The target is a DUF1330 domain-containing protein from Acinetobacter.

Target sequence: MSAYIILIRKELKNKDEMKTYTTLARQASQGFNAEPIVFYGQSIALENIESDGVAIIKFSSMQEAQDWYRSDAYQQAKKHRDLAGEYIVILTEGLS

Starting nanobody, numbered sequentially along the chain: EVQLVESGGGLVQAGGSLRLSCAASGFTFIPEYMDWYRQAPGKQRVVVASIASHGTTAYSNSVKGRFTISRDNAKNTVYLQMNSLKPEDTAVYYCAAANGDRYFIEDALYWGQGTQVTVSS

Modelled complex:
Amino acid sequence: MSAYIILIRKELKNKDEMKTYTTLARQASQGFNAEPIVFYGQSIALENIESDGVAIIKFSSMQEAQDWYRSDAYQQAKKHRDLAGEYIVILTEGLS
Amino acid sequence: EVQLVESGGGLVQAGGSLRLSCAASGFTFIPEYMDWYRQAPGKQRVVVASIASHGTTAYSNSVKGRFTISRDNAKNTVYLQMNSLKPEDTAVYYCAAANGDRYFIEDALYWGQGTQVTVSS
Repeated sequence: MSAYIILIRKELKNKDEMKTYTTLARQASQGFNAEPIVFYGQSIALENIESDGVAIIKFSSMQEAQDWYRSDAYQQAKKHRDLAGEYIVILTEGLS
Repeated sequence: EVQLVESGGGLVQAGGSLRLSCAASGFTFIPEYMDWYRQAPGKQRVVVASIASHGTTAYSNSVKGRFTISRDNAKNTVYLQMNSLKPEDTAVYYCAAANGDRYFIEDALYWGQGTQVTVSS
């Protein structure tokens, strides 16, 4: 079963920290089947949330997505994402 | 027109060093992200080093401690200093560049034509 990490960015607060996160996160994704299928294109908050962007990353399984998220490399990158902005992040299973 | 031109490849004995250069032209602004990739024979192209315009670097585990990426924003040039070379480092090395949201979309990167590095034992 495929899995999806959904990142809803509520507010970008620090562009330099976002750039640091982006650089480190790109490298942290090597070795995983992480496929960006939505990546900060036009998005419209229709109900009950403010957001300036959405990313959706497809993984081959819930386990692979969890291994990626819990990896030392990604967790180091995440420290910069925490400084860069406010996010809601959900991991969910797909239909196939 | 955006162009990336790699140079500095060649044949070197194991334990030796090489310095690769990638000159970028045709960008309106300096690229926010620049990478070195490599593609060994029969293998997929993989990123080995990355540098952002504000100076953050990242490396694959296979090259960390041996390779150093740097950039000269005034010359729009990125470098890869490769030390302690091993036969496993033999590959075509490619420079890649992107701004903003394009960085995570491999098809949207700007690519150089590559430079061959061969490490003999």

Every structure and binding effect described here is a computational prediction, not a measurement.

## Design 1: T57Y/D101K

From what the model says, T57Y/D101K likely diminishes binding greatly. In the parent sequence, binder Thr57 grazes target Leu24, and binder Asp101 rests against target Tyr40. The variant cannot be placed reliably on the target, so contacts cannot tell us whether added bulk or reversed charge is responsible. The starting nanobody remains the parent sequence.

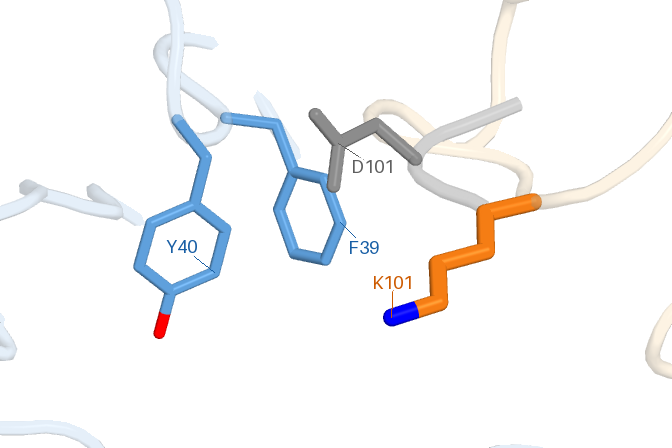
D101K overlaid on the parent pose, with the old side chain in gray, the new one in orange, and target Phe39 and Tyr40 in blue. Here and below, any dashes link polar atoms that lie close in one sampled model; the discussion ignores those that don't recur across predictions.

## Design 2: A52K/T56Y/Y103L

Predicted binding after A52K/T56Y/Y103L deteriorates sharply. Beforehand, binder Ala52 just reaches target Thr23, binder Thr56 hydrogen-bonds to target Thr20, and binder Tyr103 lies against target Thr22 and Arg26. Again no dependable pose emerges. Larger side chains may crowd the target helix, but no single edit can be blamed, and none is kept.

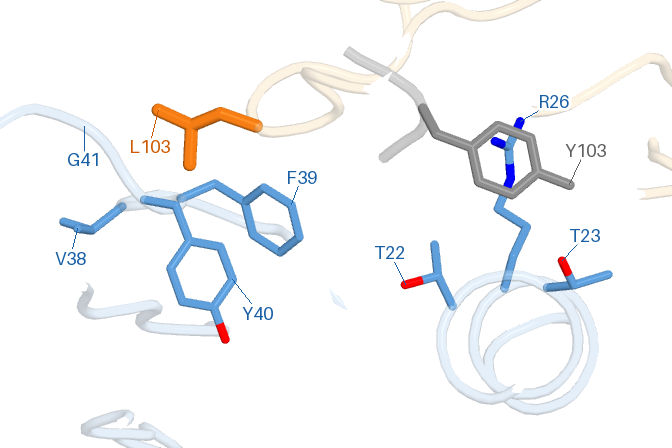
Y103L overlaid on the parent pose, near target Thr22, Thr23, Arg26 and Phe39.

## Design 3: E32D/D101E/F104W

Bearing E32D/D101E/F104W, the binder is predicted to bind more strongly. Binder Asp32 preserves the salt bridge to target Lys19, and binder Glu101 adds one to target Arg9. In CDR3, Trp104 keeps the phenylalanine's contacts with target Arg26 and Phe39, while trading target Thr22 and Ala25 for Ser29, Ala34, Pro36 and Ile57. Binder Arg102 also gains a hydrogen bond to the backbone of target Phe39.

The larger indole ring plausibly covers this mostly nonpolar patch better, although the edits are not separated. All three enter the parent sequence.

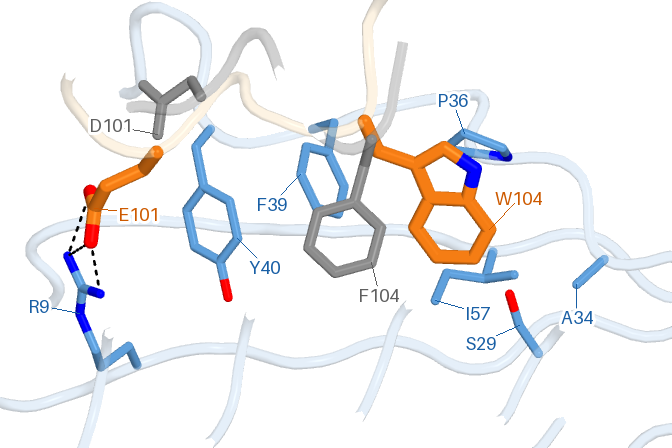
F104W and D101E with target Arg9, Ser29, Ala34, Pro36, Phe39, Tyr40 and Ile57.

## Design 4: H54N

Carrying H54N, the binder forms a modelled interaction stronger than that of the parent sequence. In CDR2, His54 hydrogen-bonds to target Thr20 and the backbone of target Asp16. Asparagine keeps these bonds and adds one to the Asp16 side chain, though it no longer leans on target Lys19. Its compact amide, a good donor to a carboxylate, probably suits this polar spot better. The edit is carried forward.

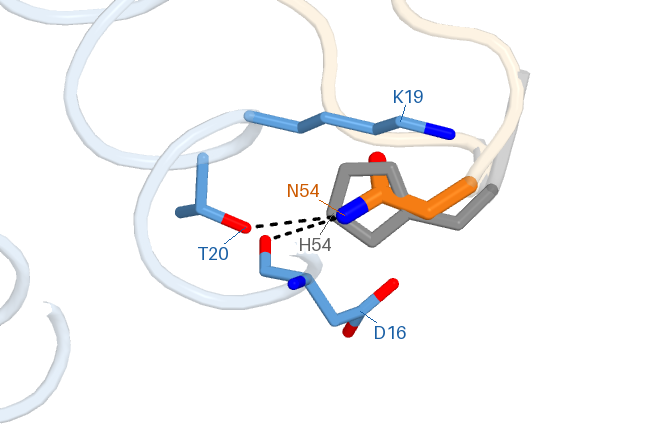
H54N with target Asp16, Lys19 and Thr20.

## Design 5: I30T

With I30T, predicted affinity stays about level with the parent sequence. Neither isoleucine nor threonine at this CDR1 position makes lasting contact with the target, which may explain why the change in polarity matters little. The parent sequence keeps Ile30.

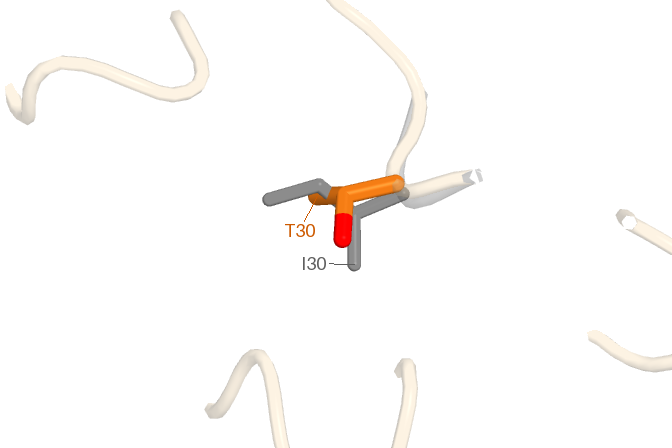
I30T, with no target residue close enough to be drawn.

## Design 6: S53A/E101Y

According to the model, S53A/E101Y likely diminishes binding. Binder Ala53 lacks the hydroxyl that hydrogen-bonds to target Lys19. Binder Tyr101 lies against target Phe39 and Tyr40 but gives up the salt bridge to target Arg9, and neighbouring binder Arg102 loses its bond to the target backbone. The extra aromatic contact apparently fails to repay these polar losses. Neither edit is kept.

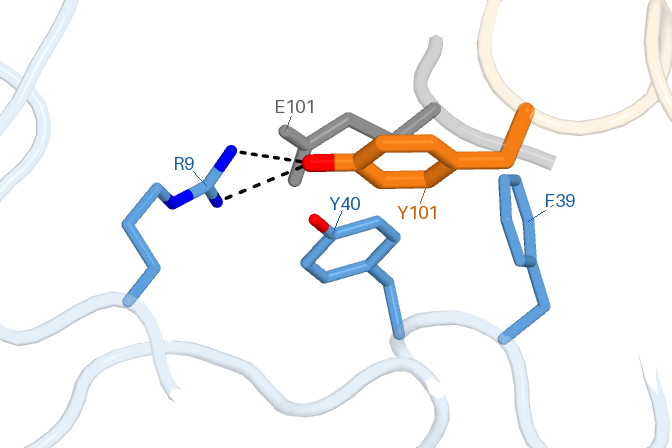
E101Y with target Arg9, Phe39 and Tyr40.

## Design 7: T56R

Computed binding deteriorates after T56R. Binder Arg56 still touches target Thr20, Thr23 and Leu24, but the hydrogen bond to Thr20 disappears. Because this edit stands alone, it suggests that threonine's short, branched shape is useful here, presenting a hydroxyl while fitting closely against the helix. Thr56 stays in the binder.

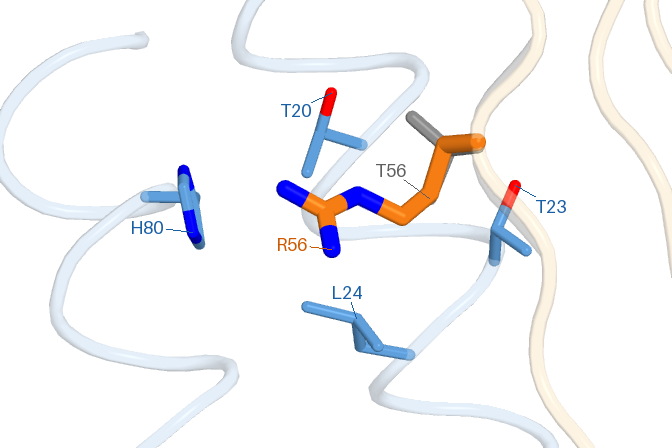
T56R with target Thr20, Thr23, Leu24 and His80.

## Design 8: Y33H/W104L

Bearing Y33H/W104L, the binder is expected to bind less strongly. Binder His33 exchanges the tyrosine's contacts with target Lys19 and Thr22 for a hydrogen bond to target Thr23. Binder Leu104 falls back to the footprint of the original phenylalanine, missing target Ser29, Ala34, Pro36 and Ile57. This fits a preference for a large ring at 104, although Y33H may contribute. The parent sequence is unchanged.

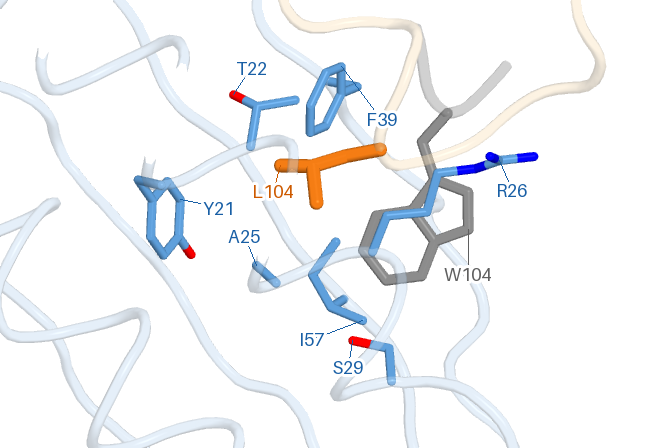
W104L with target Thr22, Ala25, Arg26, Ser29, Phe39 and Ile57.

## Design 9: S53R/T57Q/R102H

Carrying S53R/T57Q/R102H, the binder forms a weaker predicted interaction than the parent sequence does. Binder Arg53 puts a positive charge beside target Lys19, where serine offers a hydrogen bond. Binder position 57 remains marginal, and binder His102 bonds to the target backbone at Tyr40 instead of Phe39. Repulsion between like charges is a plausible cause, though it is not isolated. The edits are dropped.

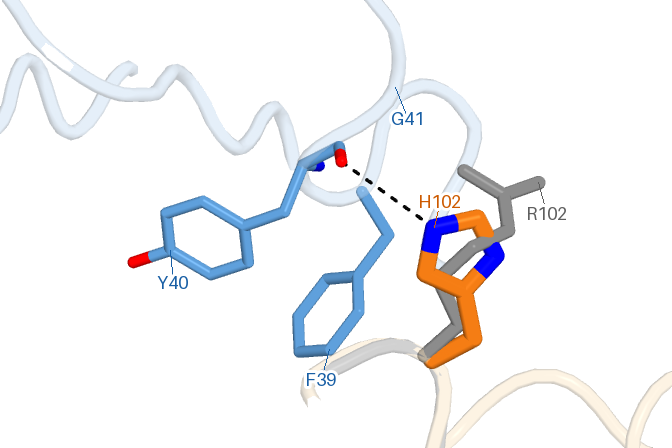
R102H with target Phe39, Tyr40 and Gly41.

## Design 10: D32Y

For D32Y, predicted affinity is diminished relative to the parent sequence. Binder Asp32 forms a salt bridge with target Lys19, whereas tyrosine finds no stable partner. Binder Tyr103 and Trp104 pick up contacts, but others slip, including that of binder Tyr33 with target Thr22. Losing the charge pair probably explains the decline, and the binder keeps Asp32.

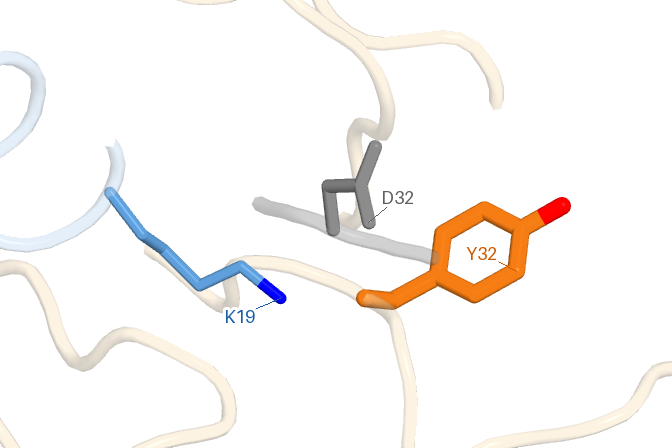
D32Y with target Lys19.

## Design 11: Y59M

From what the model says, Y59M likely has little effect on binding. Tyrosine and methionine at this CDR2 position both only brush target Gln27. The hydrogen bond from the backbone of binder Ser60 to Gln27 is lost, apparently at little cost. The edit is not carried forward.

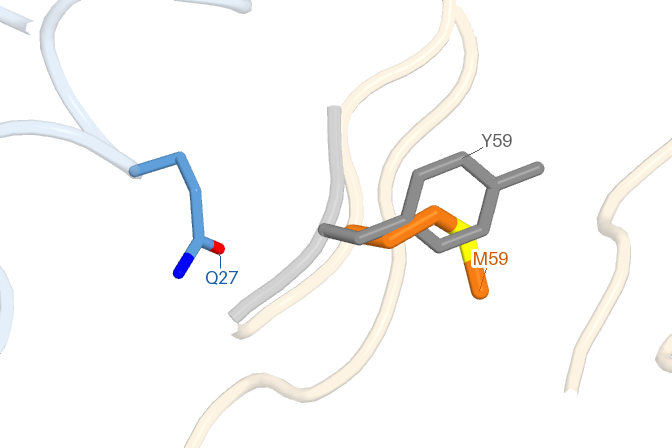
Y59M with target Gln27.

## Design 12: Y33Q/S50T/S53N

Modelled binding after Y33Q/S50T/S53N remains comparable. Binder Gln33 loses the ring's contacts with target Lys19 and Thr22. Binder Thr50 keeps a hydrogen bond to target Arg26, drops one to target Gln27 and meets target Thr23. Binder Asn53 preserves the hydrogen bond to target Lys19 and also rests against it. Gains and losses may cancel, or each may be small. The parent sequence stands.

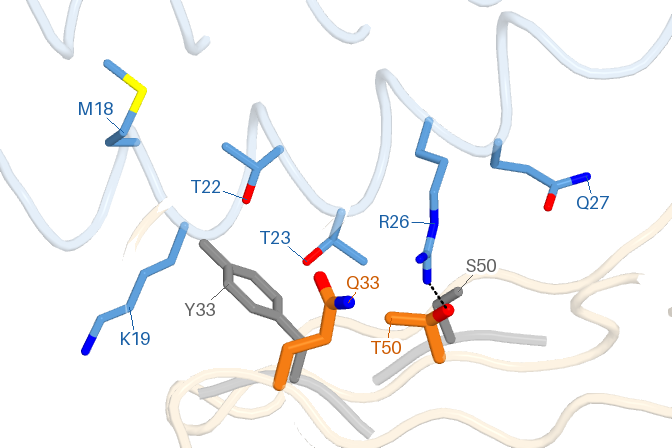
S50T and Y33Q with target Lys19, Thr22, Thr23, Arg26 and Gln27.

## Design 13: N54D

Bearing N54D, the binder is predicted to bind far less strongly. Binder Asn54 hydrogen-bonds to target Asp16 and Thr20, while aspartate loses these bonds and only skims target Asp16 and Lys19. The two side chains are almost the same shape, so chemistry is the likely explanation: a carboxylate cannot donate hydrogen bonds, and it brings negative charge toward an acidic target residue. Asn54 is retained.

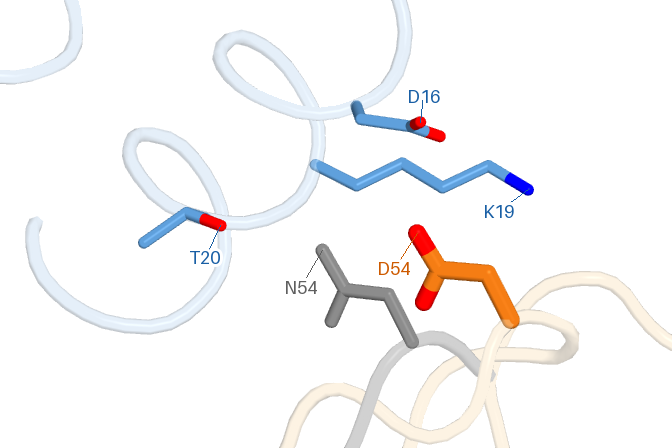
N54D with target Asp16, Lys19 and Thr20.

## Design 14: F29S/S53D

Carrying F29S/S53D, the binder forms a computed interaction stronger than that of the parent sequence. Binder Asp53 replaces serine's hydrogen bond to target Lys19 with a salt bridge, joining binder Asp32 around that lysine. Binder Tyr103 also gains a hydrogen bond to target Arg26. Binder position 29 has no persistent target contact before or after, so S53D is the likelier contributor, though it is not tested alone. Both edits join the parent sequence.

Notice how local charge preferences can be: aspartate finds a partner at binder position 53, yet is costly in the model just one residue along.

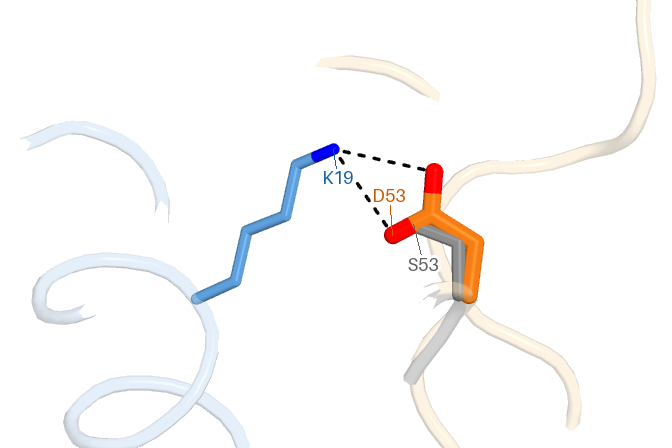
S53D with target Lys19.

## Design 15: T56N/Y103E

With T56N/Y103E, predicted affinity falls far below that of the parent sequence. Binder Asn56 still hydrogen-bonds to target Thr20 but loses threonine's snug fit against target Thr20, Thr23 and Leu24. Binder Glu103 hardly reaches target Thr22 and forms no salt bridge with target Arg26, which the tyrosine both touches and hydrogen-bonds. An opposite charge, then, does not guarantee a pairing. Lost packing at either site may explain the result, and both edits are discarded.

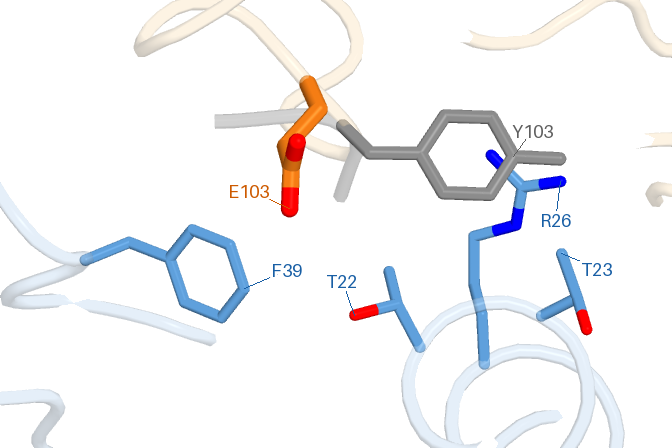
Y103E with target Thr22, Thr23, Arg26 and Phe39.

## Design 16: D53A/E101M/Y103A

The model indicates that D53A/E101M/Y103A likely diminishes binding greatly. Binder Ala53 loses the salt bridge to target Lys19, and binder Met101 loses the one to target Arg9 while touching target Phe39 and Tyr40. Binder Ala103 still meets target Arg26 and bonds to it through the backbone, but no longer reaches target Thr22. The cost cannot be divided among these simultaneous losses. The parent sequence is unchanged.

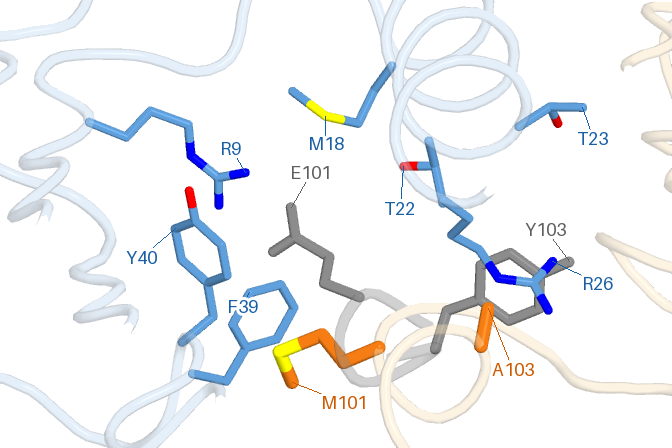
Y103A and E101M with target Arg9, Thr22, Arg26, Phe39 and Tyr40.

## Design 17: E101D

Predicted binding after E101D remains comparable. This restores the binder's starting residue, which in the present background both bridges to target Arg9 and contacts target Tyr40, as glutamate does. Charge therefore seems to matter more than length here, hinting that the gain in design 3 owes more to its other edits. The parent sequence keeps Glu101.

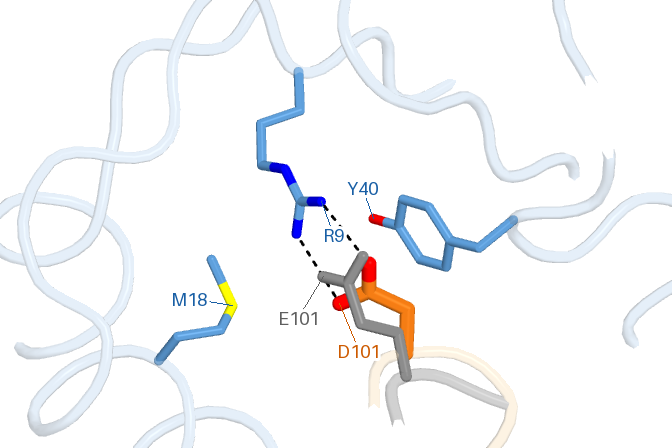
E101D with target Arg9, Met18 and Tyr40.

## Design 18: D35W/E101F

Bearing D35W/E101F, the binder is expected to bind much less strongly. Binder Asp35 forms a salt bridge with target Arg26, and tryptophan offers no lasting contact in its place. Binder Phe101, like tyrosine and methionine before it, settles against target Phe39 and Tyr40 without pairing with target Arg9. Removing these charge pairs probably drives the loss, in unknown shares. Neither edit is kept.

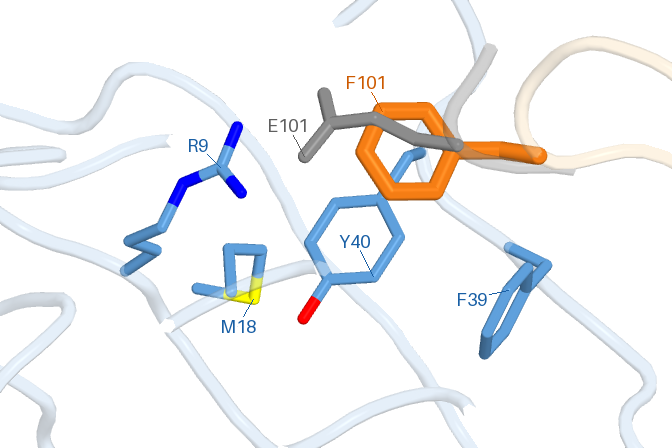
E101F with target Arg9, Met18, Phe39 and Tyr40.

## What the predictions favor

The best design overall is design 14, which carries F29S/E32D/S53D/H54N/D101E/F104W relative to the start. It is predicted to bind far better than the starting nanobody, and its interface is modelled with confidence.

Final sequence: EVQLVESGGGLVQAGGSLRLSCAASGFTSIPDYMDWYRQAPGKQRVVVASIADNGTTAYSNSVKGRFTISRDNAKNTVYLQMNSLKPEDTAVYYCAAANGERYWIEDALYWGQGTQVTVSS

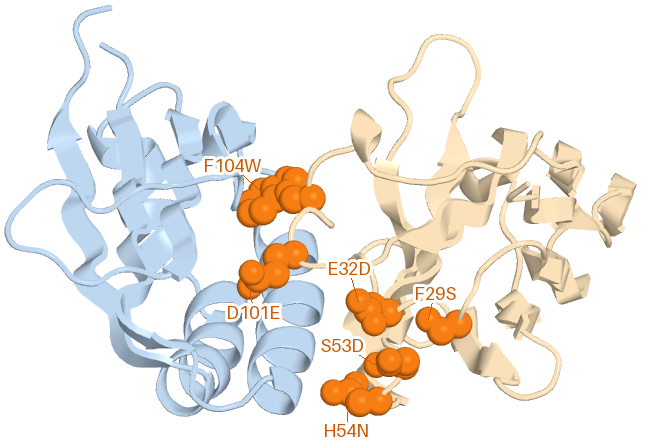
The whole final complex, with the target in pale blue, the binder in pale orange, and side chains that differ from the start as orange spheres.

The predictions favor a binder that meets the target's positive charges with well-placed acids. Binder Asp32 and Asp53 pair with target Lys19, and either glutamate or aspartate at binder position 101 pairs with target Arg9. Binder Asp35 pairs with target Arg26, supported by hydrogen bonds from binder Tyr37, Ser50 and Tyr103.

Along the target helix, compact neutral polar side chains are favored: binder Asn54 as a donor to target Asp16, and binder Thr56 for both bonding and packing around target Thr20. In CDR3, the favored design has large aromatics, with Tyr103 against target Thr22 and Arg26, and Trp104 extending to target Pro36, Phe39 and Ile57. The evidence for these rings, and for binder positions 35 and 53, comes from combined edits. Binder positions 30 and 59 tolerate the substitutions tried, as do 33, 50 and 53 when changed together in design 12.

In the binder, the predictions argue against an acid at 54, arginine at 56 and tyrosine at 32. Less directly, they disfavor positive charge at 53 or 101, smaller nonaromatic residues at 103 or 104, and trading a salt bridge for nonpolar contact.